An exposed β-strand poses an awkward chemical problem. Its backbone offers hydrogen bonds to almost any partner strand, so a binder's side chains must supply the specificity. The target here, the sulfur carrier protein FdhD from Vibrio, presents such a strand amid charged, polar and nonpolar residues. Every structure and binding outcome below was computed, not measured.

Target sequence: MAQSPEQYLDKADKSTKRLNRIAVKQGKCIPQTDKLIVEEPFAIWLRQQQPDTSVKEKHLFSTMRTPGGDSELVLGMLLSEGVINSVAQVRSLTFGEGTDSNECYAELVPELEVDWASQGRSASFSSCGLCGKSAIRLLELRGVPKLDNTSRWLPEQVVVALPDTLKAQQDLFAQTGASHGCGLFDANGSLLSIAEDVGRHNALDKLLGQRARVSEYMEKGKVIGLSGRVSIEMMQKVVMSGVPVVVSVGAPTQLAVQMAQRFGITLIGFCQQEGFNIYSGEQRLAFGSQPPKNNIKEK

Starting 70-residue minibinder: MKKRKVDTIEYLVDDGVVTIDRDSDNMVEVLSIEGFKDPEIQRELEEDVRKEAGNLNLEKLEKILKKYEN

Predicted complex (target, then binder):
């Protein structure tokens, strides 16, 4: 038993809930309990002390997420939306108790320049789902660089193994069948961190927040593994992160492929042991007769 | 003490994290200090917090943390 109440030992308790069900097997009704994934609202607010010592505060974003990893969800979302470019620009994260536990106030450092008039508006990526070309242009205007890689550093045998490695570590999926998983892998296919959520974009934000908090993950994390489809929203988060490779079990959308090509991201879909499809960035892959290069360089 | 926990605050300080619970009187319980790359910085911060044991409110904590900000 942990000596500190409500620390890490409670994460699994908040992510699932037991409910009664009736199992029907060969015409028999069998009362049972089931463990279901939790889906609850979560609101993210920004705060910043101004030069006159007053505090600006504004609602930024709300989502339906699985409790647990909320700090990482907040940090990942702020990074993905370009509100911050480093976790060092967040001074604190404040979480309430009881009925207030579904909110976080992220206090930004006072020296960060913030366009407060635009925060909380529907100009974010999630509200602009009607035009993928607008999403690509927004990232270009933010000055996001195209990644330029000249070495073949990722072995194909690493790629085909990633889906099984990811699934083996998806604890919520094993319990509920209902979570999305995202994994961060090094160049050798070793799992560095994993995140799960009922929502796939929340899982990715949690992963990216985990990555941003640990310098080793920032340095070694070269591949994001996804358990589901790759939408333009998912690809935008990858582009903002600077991680050069995405490998997914699921299908990419046409706009996700366009974004990956524009920003120099390797995008692999339909990945399983028998093979995969490359939609962008094939130059990073090393196939069986070509050994990987030892010196990995990314811009 | 009959005060209840109001919130939990994670302060991101240099390369580490200080996690606290705050009650309705702004009194603070430090839950963890972790993640600092330099263990001497972590020991100094732990000592600064320990000196205020039993008398630590939010204002005092934030003054302590300011000494360690980048």
């Amino acid at each position: 038993m942990a000596q500190s109440p409500e620390q890490y030992l409670d994460k699994a308790d908040k992510s699932t809930k037991r409910l009664n069900r009736i199992a029907v097997k060969q015409g028999k009704c069998i009362p049972q309990t089931d463990k279901l994934i939790v889906e609850e609202p979560f609101a993210i607010w920004l705060r910043q002390q101004q030069p006159d010592t007053s505090v600006k505060e504004k609602h930024l974003f709300s989502t339906m997420r699985t409790p647990g990893g909320d700090s990482e969800l907040v940090l990942g979302m702020l990074l993905s939306e370009g509100v911050i470019n480093s976790v060092a620009q967040v001074r604190s994260l404040t979480f309430g108790e009881g009925t207030d536990s579904n909110e976080c106030y992220a206090e930004l450092v006072p020296e960060l320049e913030v366009d407060w008039a635009s925060q909380g508006r529907s100009a974010s990526f999630s509200s602009c789902g009607l035009c993928g070309k607008s999403a690509i242009r927004l990232l270009e205007l933010r000055g996001v660089p195209k990644l330029d890689n000249t070495s073949r550093w990722l072995p194909e045998q690493v790629v085909v193994a990633l889906p099984d490695t990811l699934k083996a570590q998806q604890d919520l999926f094993a319990q509920t069948g209902a979570s999305h998983g995202c994994g961060l892998f090094d160049a050798n296919g070793s799992l560095l961190s994993i995140a799960e959520d009922v929502g796939r974009h929340n899982a990715l934000d949690k992963l990216l927040g985990q990555r941003a908090r640990v310098s080793e993950y920032m340095e070694k994390g070269k591949v994001i593994g996804l358990s589901g489809r790759v939408s333009i929203e998912m690809m935008q988060k990858v582009v903002m992160s600077g991680v050069p490779v995405v490998v997914s079990v699921g299908a990419p959308t046409q706009l996700a492929v366009q974004m990956a090509q524009r920003f120099g991201i390797t995008l692999i879909g339909f990945c399983q042991q028998e093979g995969f499809n490359i939609y962008s960035g094939e130059q990073r892959l090393a196939f069986g007769s070509q050994p990987p290069k030892n010196n990995i360089k990314e811009k | 003490m009959k005060k209840r926990k109001v919130d939990t605050i994670e302060y991101l300080v240099d390369d580490g994290v200080v996690t606290i619970d705050r009650d309705s009187d702004n009194m603070v319980e430090v839950l963890s200090i972790e993640g600092f790359k330099d263990p001497e910085i972590q020991r100094e911060l732990e000592e600064d917090v320990r000196k205020e044991a039993g008398n630590l409110n939010l204002e005092k904590l934030e003054k302590i943390l300011k000494k360690y900000e980048n």

The binder's first strand paired with the target's backbone between R91 and E97. Binder residues K5, E10 and E62 formed salt bridges with target E97, R213 and R91, respectively. Each step made substitutions in the current lead, initially this starting binder.

## Step 1: E10->A + L31->D + E34->A + E62->K

Besides the salt bridges of E10 and E62, E10 hydrogen-bonded to target S71; L31 and E34 had no stable contacts. Compared with the current lead, these substitutions produced much looser predicted binding. A10 kept only its backbone bond to target L93, and K62 lost target R91, so the missing polar contacts probably contributed.

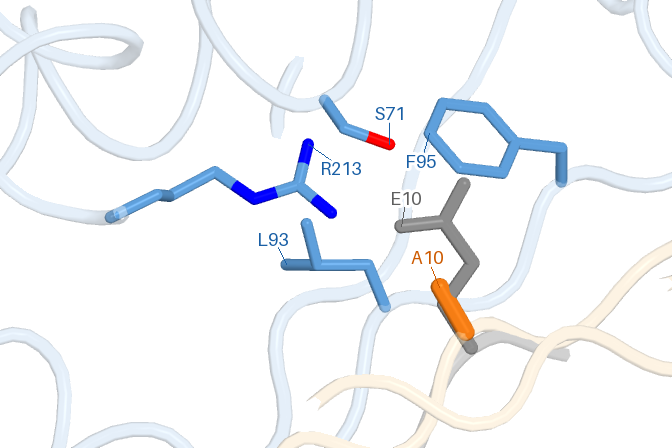
E10->A, with the old side chain in gray, the new in orange, and target S71, L93, F95 and R213 in blue. Each close-up shows one of several predicted models, with close polar atoms joined by dashes; some don't hold up in repeat predictions, and the text doesn't count them.

## Step 2: D7->Q + I9->L + L12->M + E62->L

D7 and I9 rested against target T94, L12 against target L75, and E62 paired with target R91. Given these substitutions, the binder was expected to bind far worse. It had no reliable placement, which left the cause unresolved.

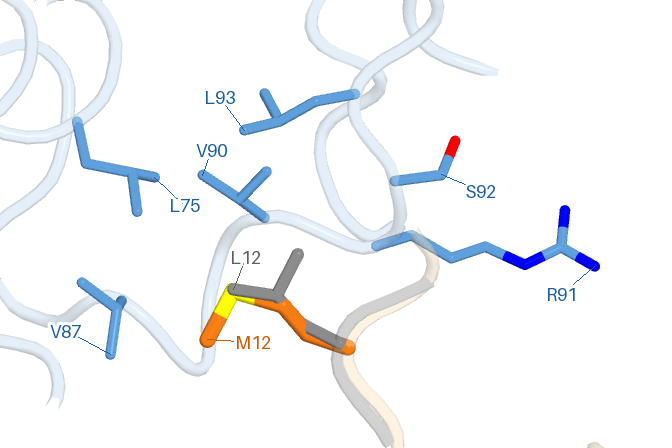
L12->M, laid onto the earlier design's pose, near target L75, V87, V90 and L93.

## Step 3: T8->S + K37->R

T8 shared a backbone hydrogen bond with target F95, while K37 grazed target S215. The prediction was that this pair weakened binding. Both contacts survived, so they offered no explanation, though serine generally favors strands less than threonine does.

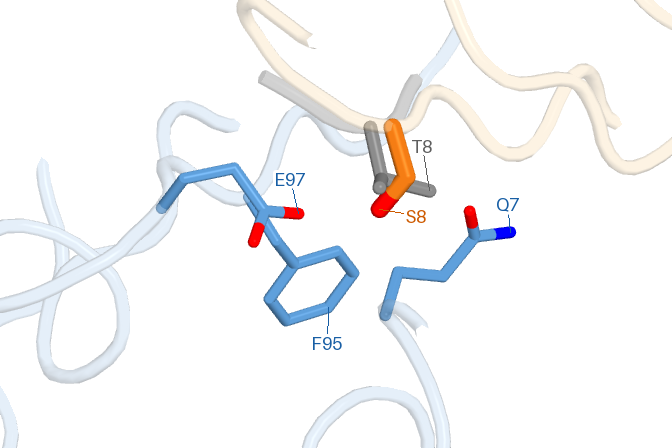
T8->S beside target Q7, F95 and E97.

## Step 4: D7->E + E10->Q + E34->L + E62->Q

D7 touched target T94, E10 and E62 held the target's arginines, and E34 had no lasting partner. The variant showed a large loss in predicted affinity. No dependable pose emerged, perhaps because neutral glutamines cannot form salt bridges.

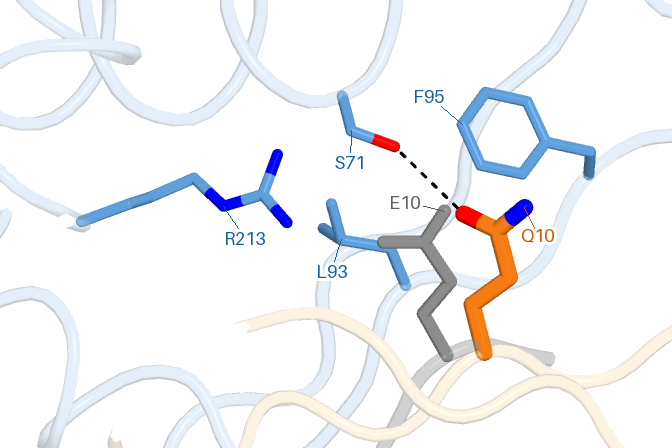
E10->Q near target S71, L93, F95 and R213.

## Step 5: E10->V + L12->F + V17->D + L31->A

E10 engaged target S71 and R213, L12 met target L75, V17 brushed target R213, and L31 lacked a regular contact. Swapped into the current lead, the set severely impaired modelled binding. The pose was too uncertain to blame any one substitution.

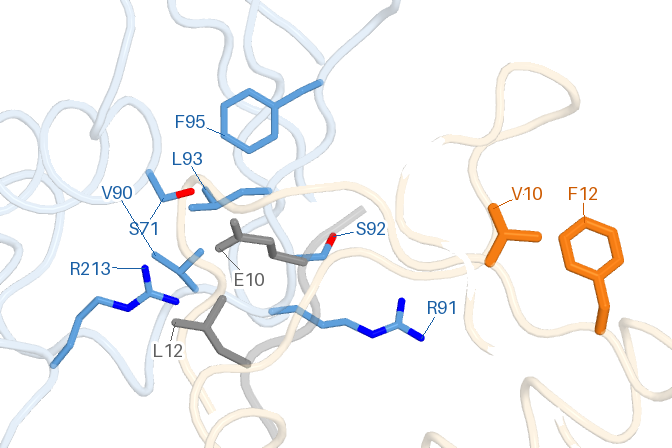
E10->V + L12->F, superimposed on the earlier design's pose, with target S71, V90, L93 and R213.

## Step 6: K5->A + E10->S + E34->D + K37->R

K5 and E10 formed salt bridges with target E97 and R213, while E34 and K37 made little or no contact. Computed binding came out much looser than the current lead's. The binder found no convincing position, plausibly because both charge pairs were removed.

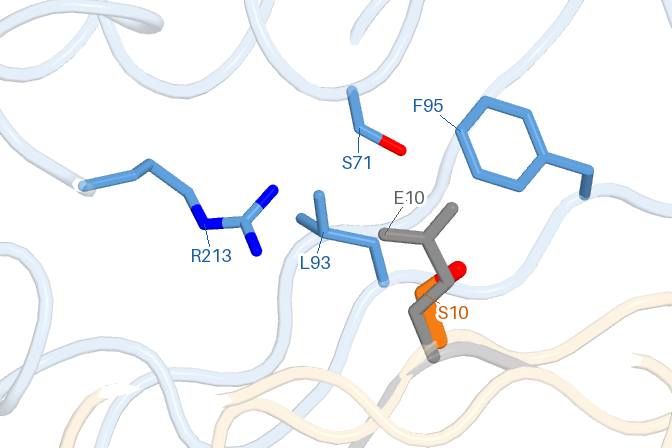
E10->S with target S71, L93, F95 and R213.

## Step 7: I9->T + K37->H

I9 lay against target T94, and K37, in a loop, skimmed target S215. With this pair, the binder was expected to bind about as well as before. T9 hydrogen-bonded to target T94, apparently a fair exchange for nonpolar packing, and H37 made no stable contact. The starting design remained the current lead.

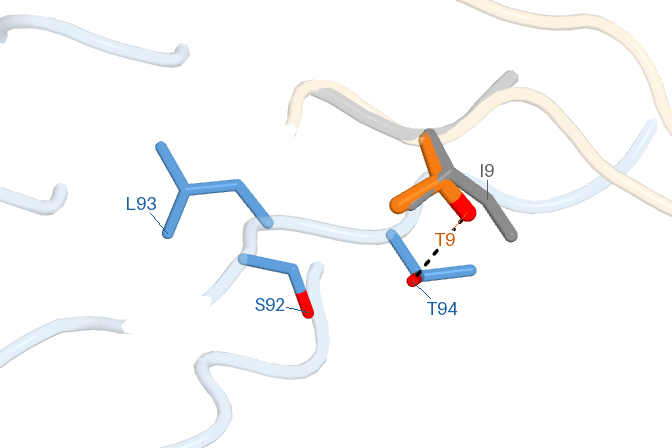
I9->T across from target S92, L93 and T94.

## Step 8: E34->M + E62->V

E34, on the third strand, had no steady partner; E62 reached from the second helix to target R91. These substitutions were predicted to weaken binding sharply. Neither new residue engaged the target. The lost salt bridge was the simplest explanation, though an effect of M34 could not be excluded.

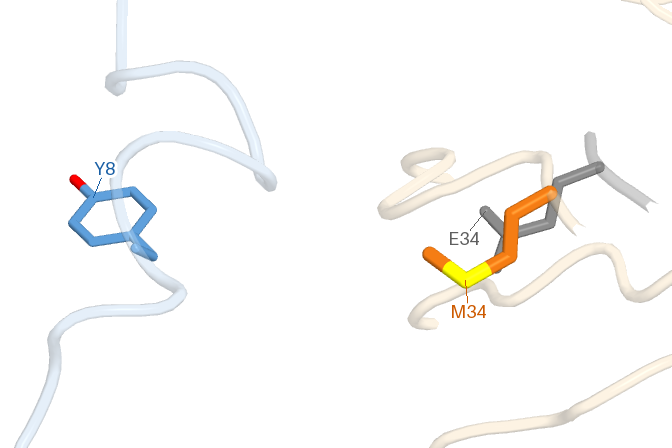
E34->M near target Y8.

## Step 9: E10->I + L12->F

On the pairing strand, E10 bonded to target S71 and R213, and L12 leaned on target L75. The variant gained predicted affinity and became the current lead.

Both positions kept their backbone bonds. I10 met target P5, and F12 nestled among target L75, V87, V90 and L93. Binder T8 also reached target L9, while binder T19 and L31 reached target Y8. Broader nonpolar burial seemed to outweigh the lost polar bonds. F12 had also appeared in step 5, so its surroundings evidently mattered.

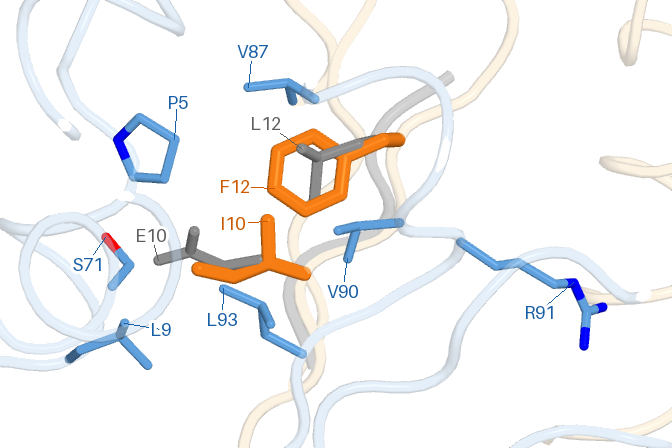
E10->I + L12->F among target P5, L9, V87, V90 and L93.

## Step 10: I10->E + F12->L + Q42->E + L61->F

I10 touched target P5 and F12 occupied the nonpolar patch; helical Q42 and L61 had no regular contacts. In the current lead, these changes impaired predicted binding. E10 regained its polar bonds, but packing against the patch and target P5, Y8 and L9 disappeared, supporting the idea that burial was worth more.

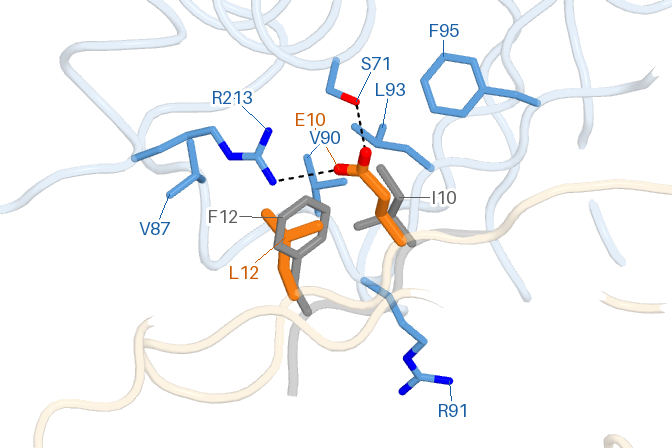
I10->E + F12->L with target S71, V87, V90 and R213.

## Step 11: D7->F + F12->M

D7 sat against target T94, and F12 against the patch around target V90. The pair produced far looser modelled binding than the current lead. F7 touched target G96, while M12 met target V90, S92 and L93 but missed L75 and V87. A flexible chain may have filled the patch less well than a ring.

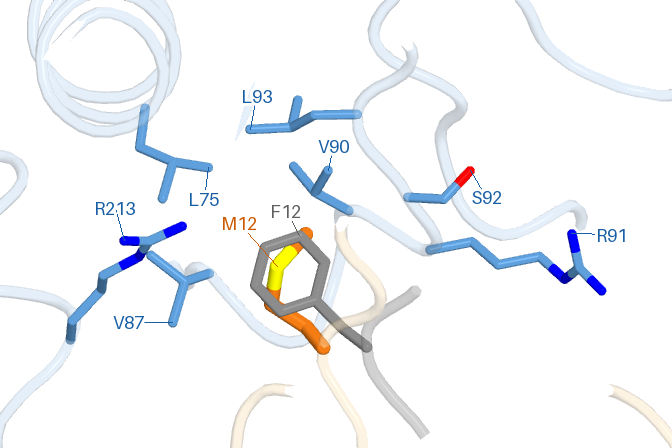
F12->M amid target L75, V87, V90 and L93.

## Step 12: K5->Y + T8->W + F12->Q + E69->Q

K5 and E69 formed salt bridges with target E97 and R91, T8 contacted target L9 and F95, and F12 filled the patch. So altered, the binder was expected to bind far worse. No trustworthy pose remained; lost charges, added bulk and a polar amide in the patch were all plausible causes.

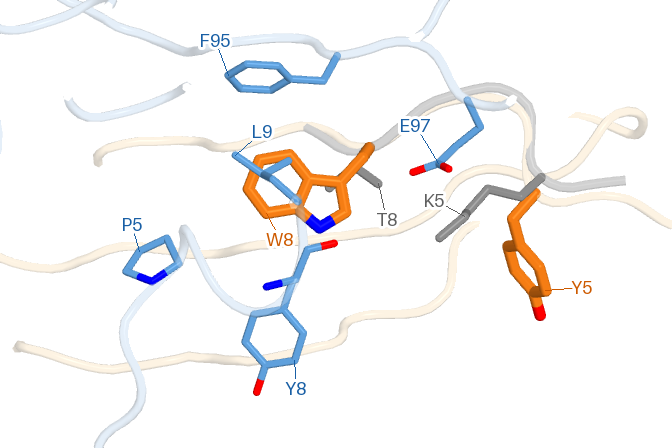
K5->Y + T8->W, laid onto the earlier design's pose, near target Y8, L9, F95 and E97.

## Step 13: I10->M + L31->F

I10 rested on target P5, and L31 on target Y8. The prediction left binding essentially unchanged, and the current lead stayed. M10 settled against target S71, and F31 kept the contact with target Y8, though binder S32 lost it. Both positions appeared to tolerate another sizeable nonpolar residue.

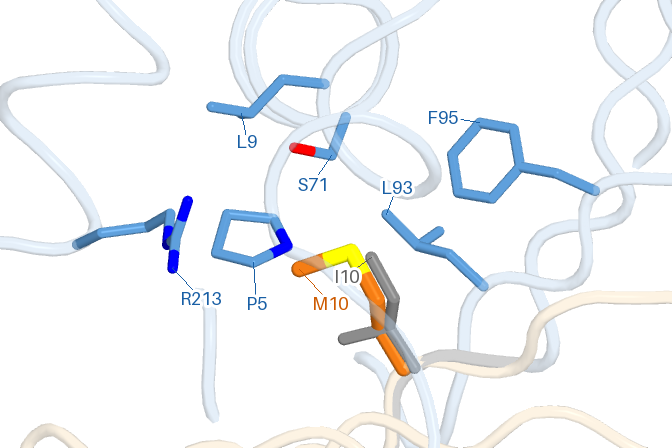
I10->M with target P5, L9, S71 and L93.

## Step 14: T8->I + I9->W

T8 touched target L9 and bonded to target F95, while I9 met target T94. The variant suffered a large loss in computed affinity. Its placement was uncertain, possibly because the larger side chains crowded the paired strands.

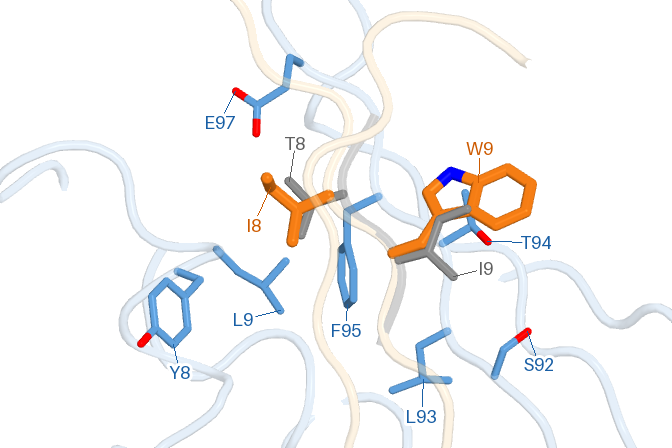
T8->I + I9->W, superimposed on the earlier design's pose, beside target L9, T94 and F95.

## Step 15: D7->Y + T19->V

D7 contacted target T94, and T19, on the second strand, contacted target Y8. Swapping these in greatly impaired predicted binding. Y7 met target G96, V19 only grazed target Y8, and the binder shifted, with K5 losing target E97 and F12 losing target V87. As in step 11, a ring at position 7 may have fitted poorly.

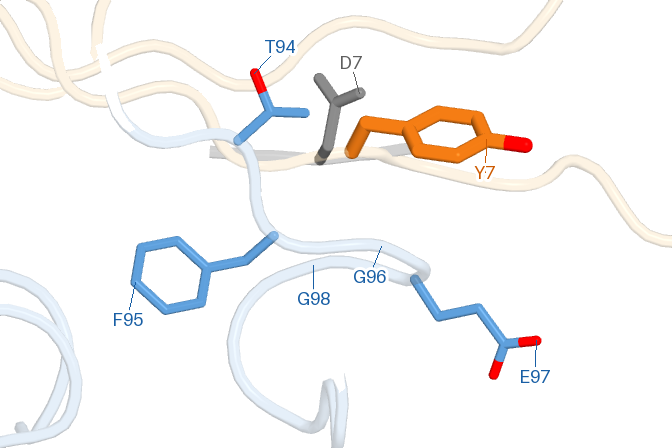
D7->Y along target T94, F95, G96 and E97.

## Step 16: D7->A + S24->E + E46->R + R50->E

D7 lay against target T94; loop residue S24 and helical E46 and R50 had no stable contacts. The set produced tighter predicted binding and became the current lead. A7 only brushed target T94 through E97, and the others still made no steady contact. Removing an acid near target E97 may have helped, but no substitution was tested alone.

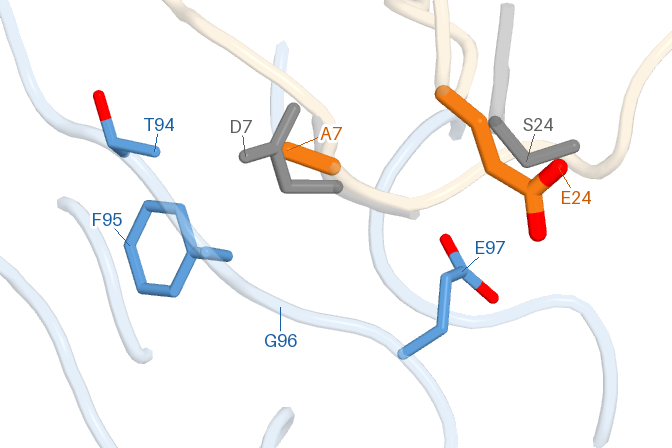
D7->A + S24->E, with target T94, F95, G96 and E97.

## Step 17: K5->L + T8->V + L31->D + E34->R

K5 paired with target E97 despite the nearby positive charge of target K11. T8 touched target L9, L31 met target Y8, and E34 skimmed target A2, Q3 and Y8. With these substitutions, the binder was expected to bind far worse.

R34 reached target Y8, and I10 and F12 gained target F95 and S92. However, the salt bridge vanished, V8 lost target L9, F12 lost target V87, and binder positions 19, 31 and 32 released target Y8. Those losses probably dominated.

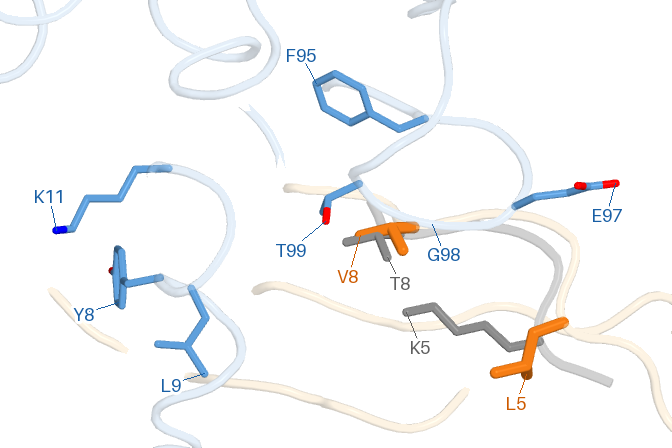
K5->L + T8->V near target L9, K11, F95 and E97.

## What this target wants

The best design came from step 16 and carried D7->A + E10->I + L12->F + S24->E + E46->R + R50->E. It was predicted to bind far better than the start, with a confidently modelled interface.

Final sequence: MKKRKVATIIYFVDDGVVTIDRDEDNMVEVLSIEGFKDPEIQRELREDVEKEAGNLNLEKLEKILKKYEN

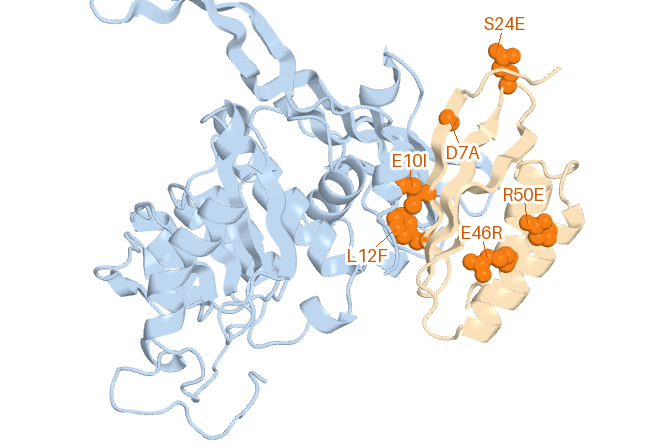
The final complex, with the target in pale blue, the binder in pale orange, and side chains that differ from the start as orange spheres.

The predictions favored a strand pairing through binder positions 8, 10 and 12 with target F95, L93 and R91. They preferred phenylalanine at 12 together with a sizeable nonpolar residue at 10, either isoleucine or methionine. Threonine suited position 8, isoleucine or threonine suited 9, and Y11, never varied, lay against target S92. Binder T19, S32 and a leucine or phenylalanine at 31 faced target Y8, while K5 and E62 supplied salt bridges to target E97 and R91. The best design had a small, neutral alanine at 7.

The predictions disfavored variants that removed either flanking salt bridge, replaced T8, put bulky rings at positions 7 through 9, gave up F12, or made position 31 small or acidic. Because substitutions always came in groups, each of these single-position preferences remains an inference.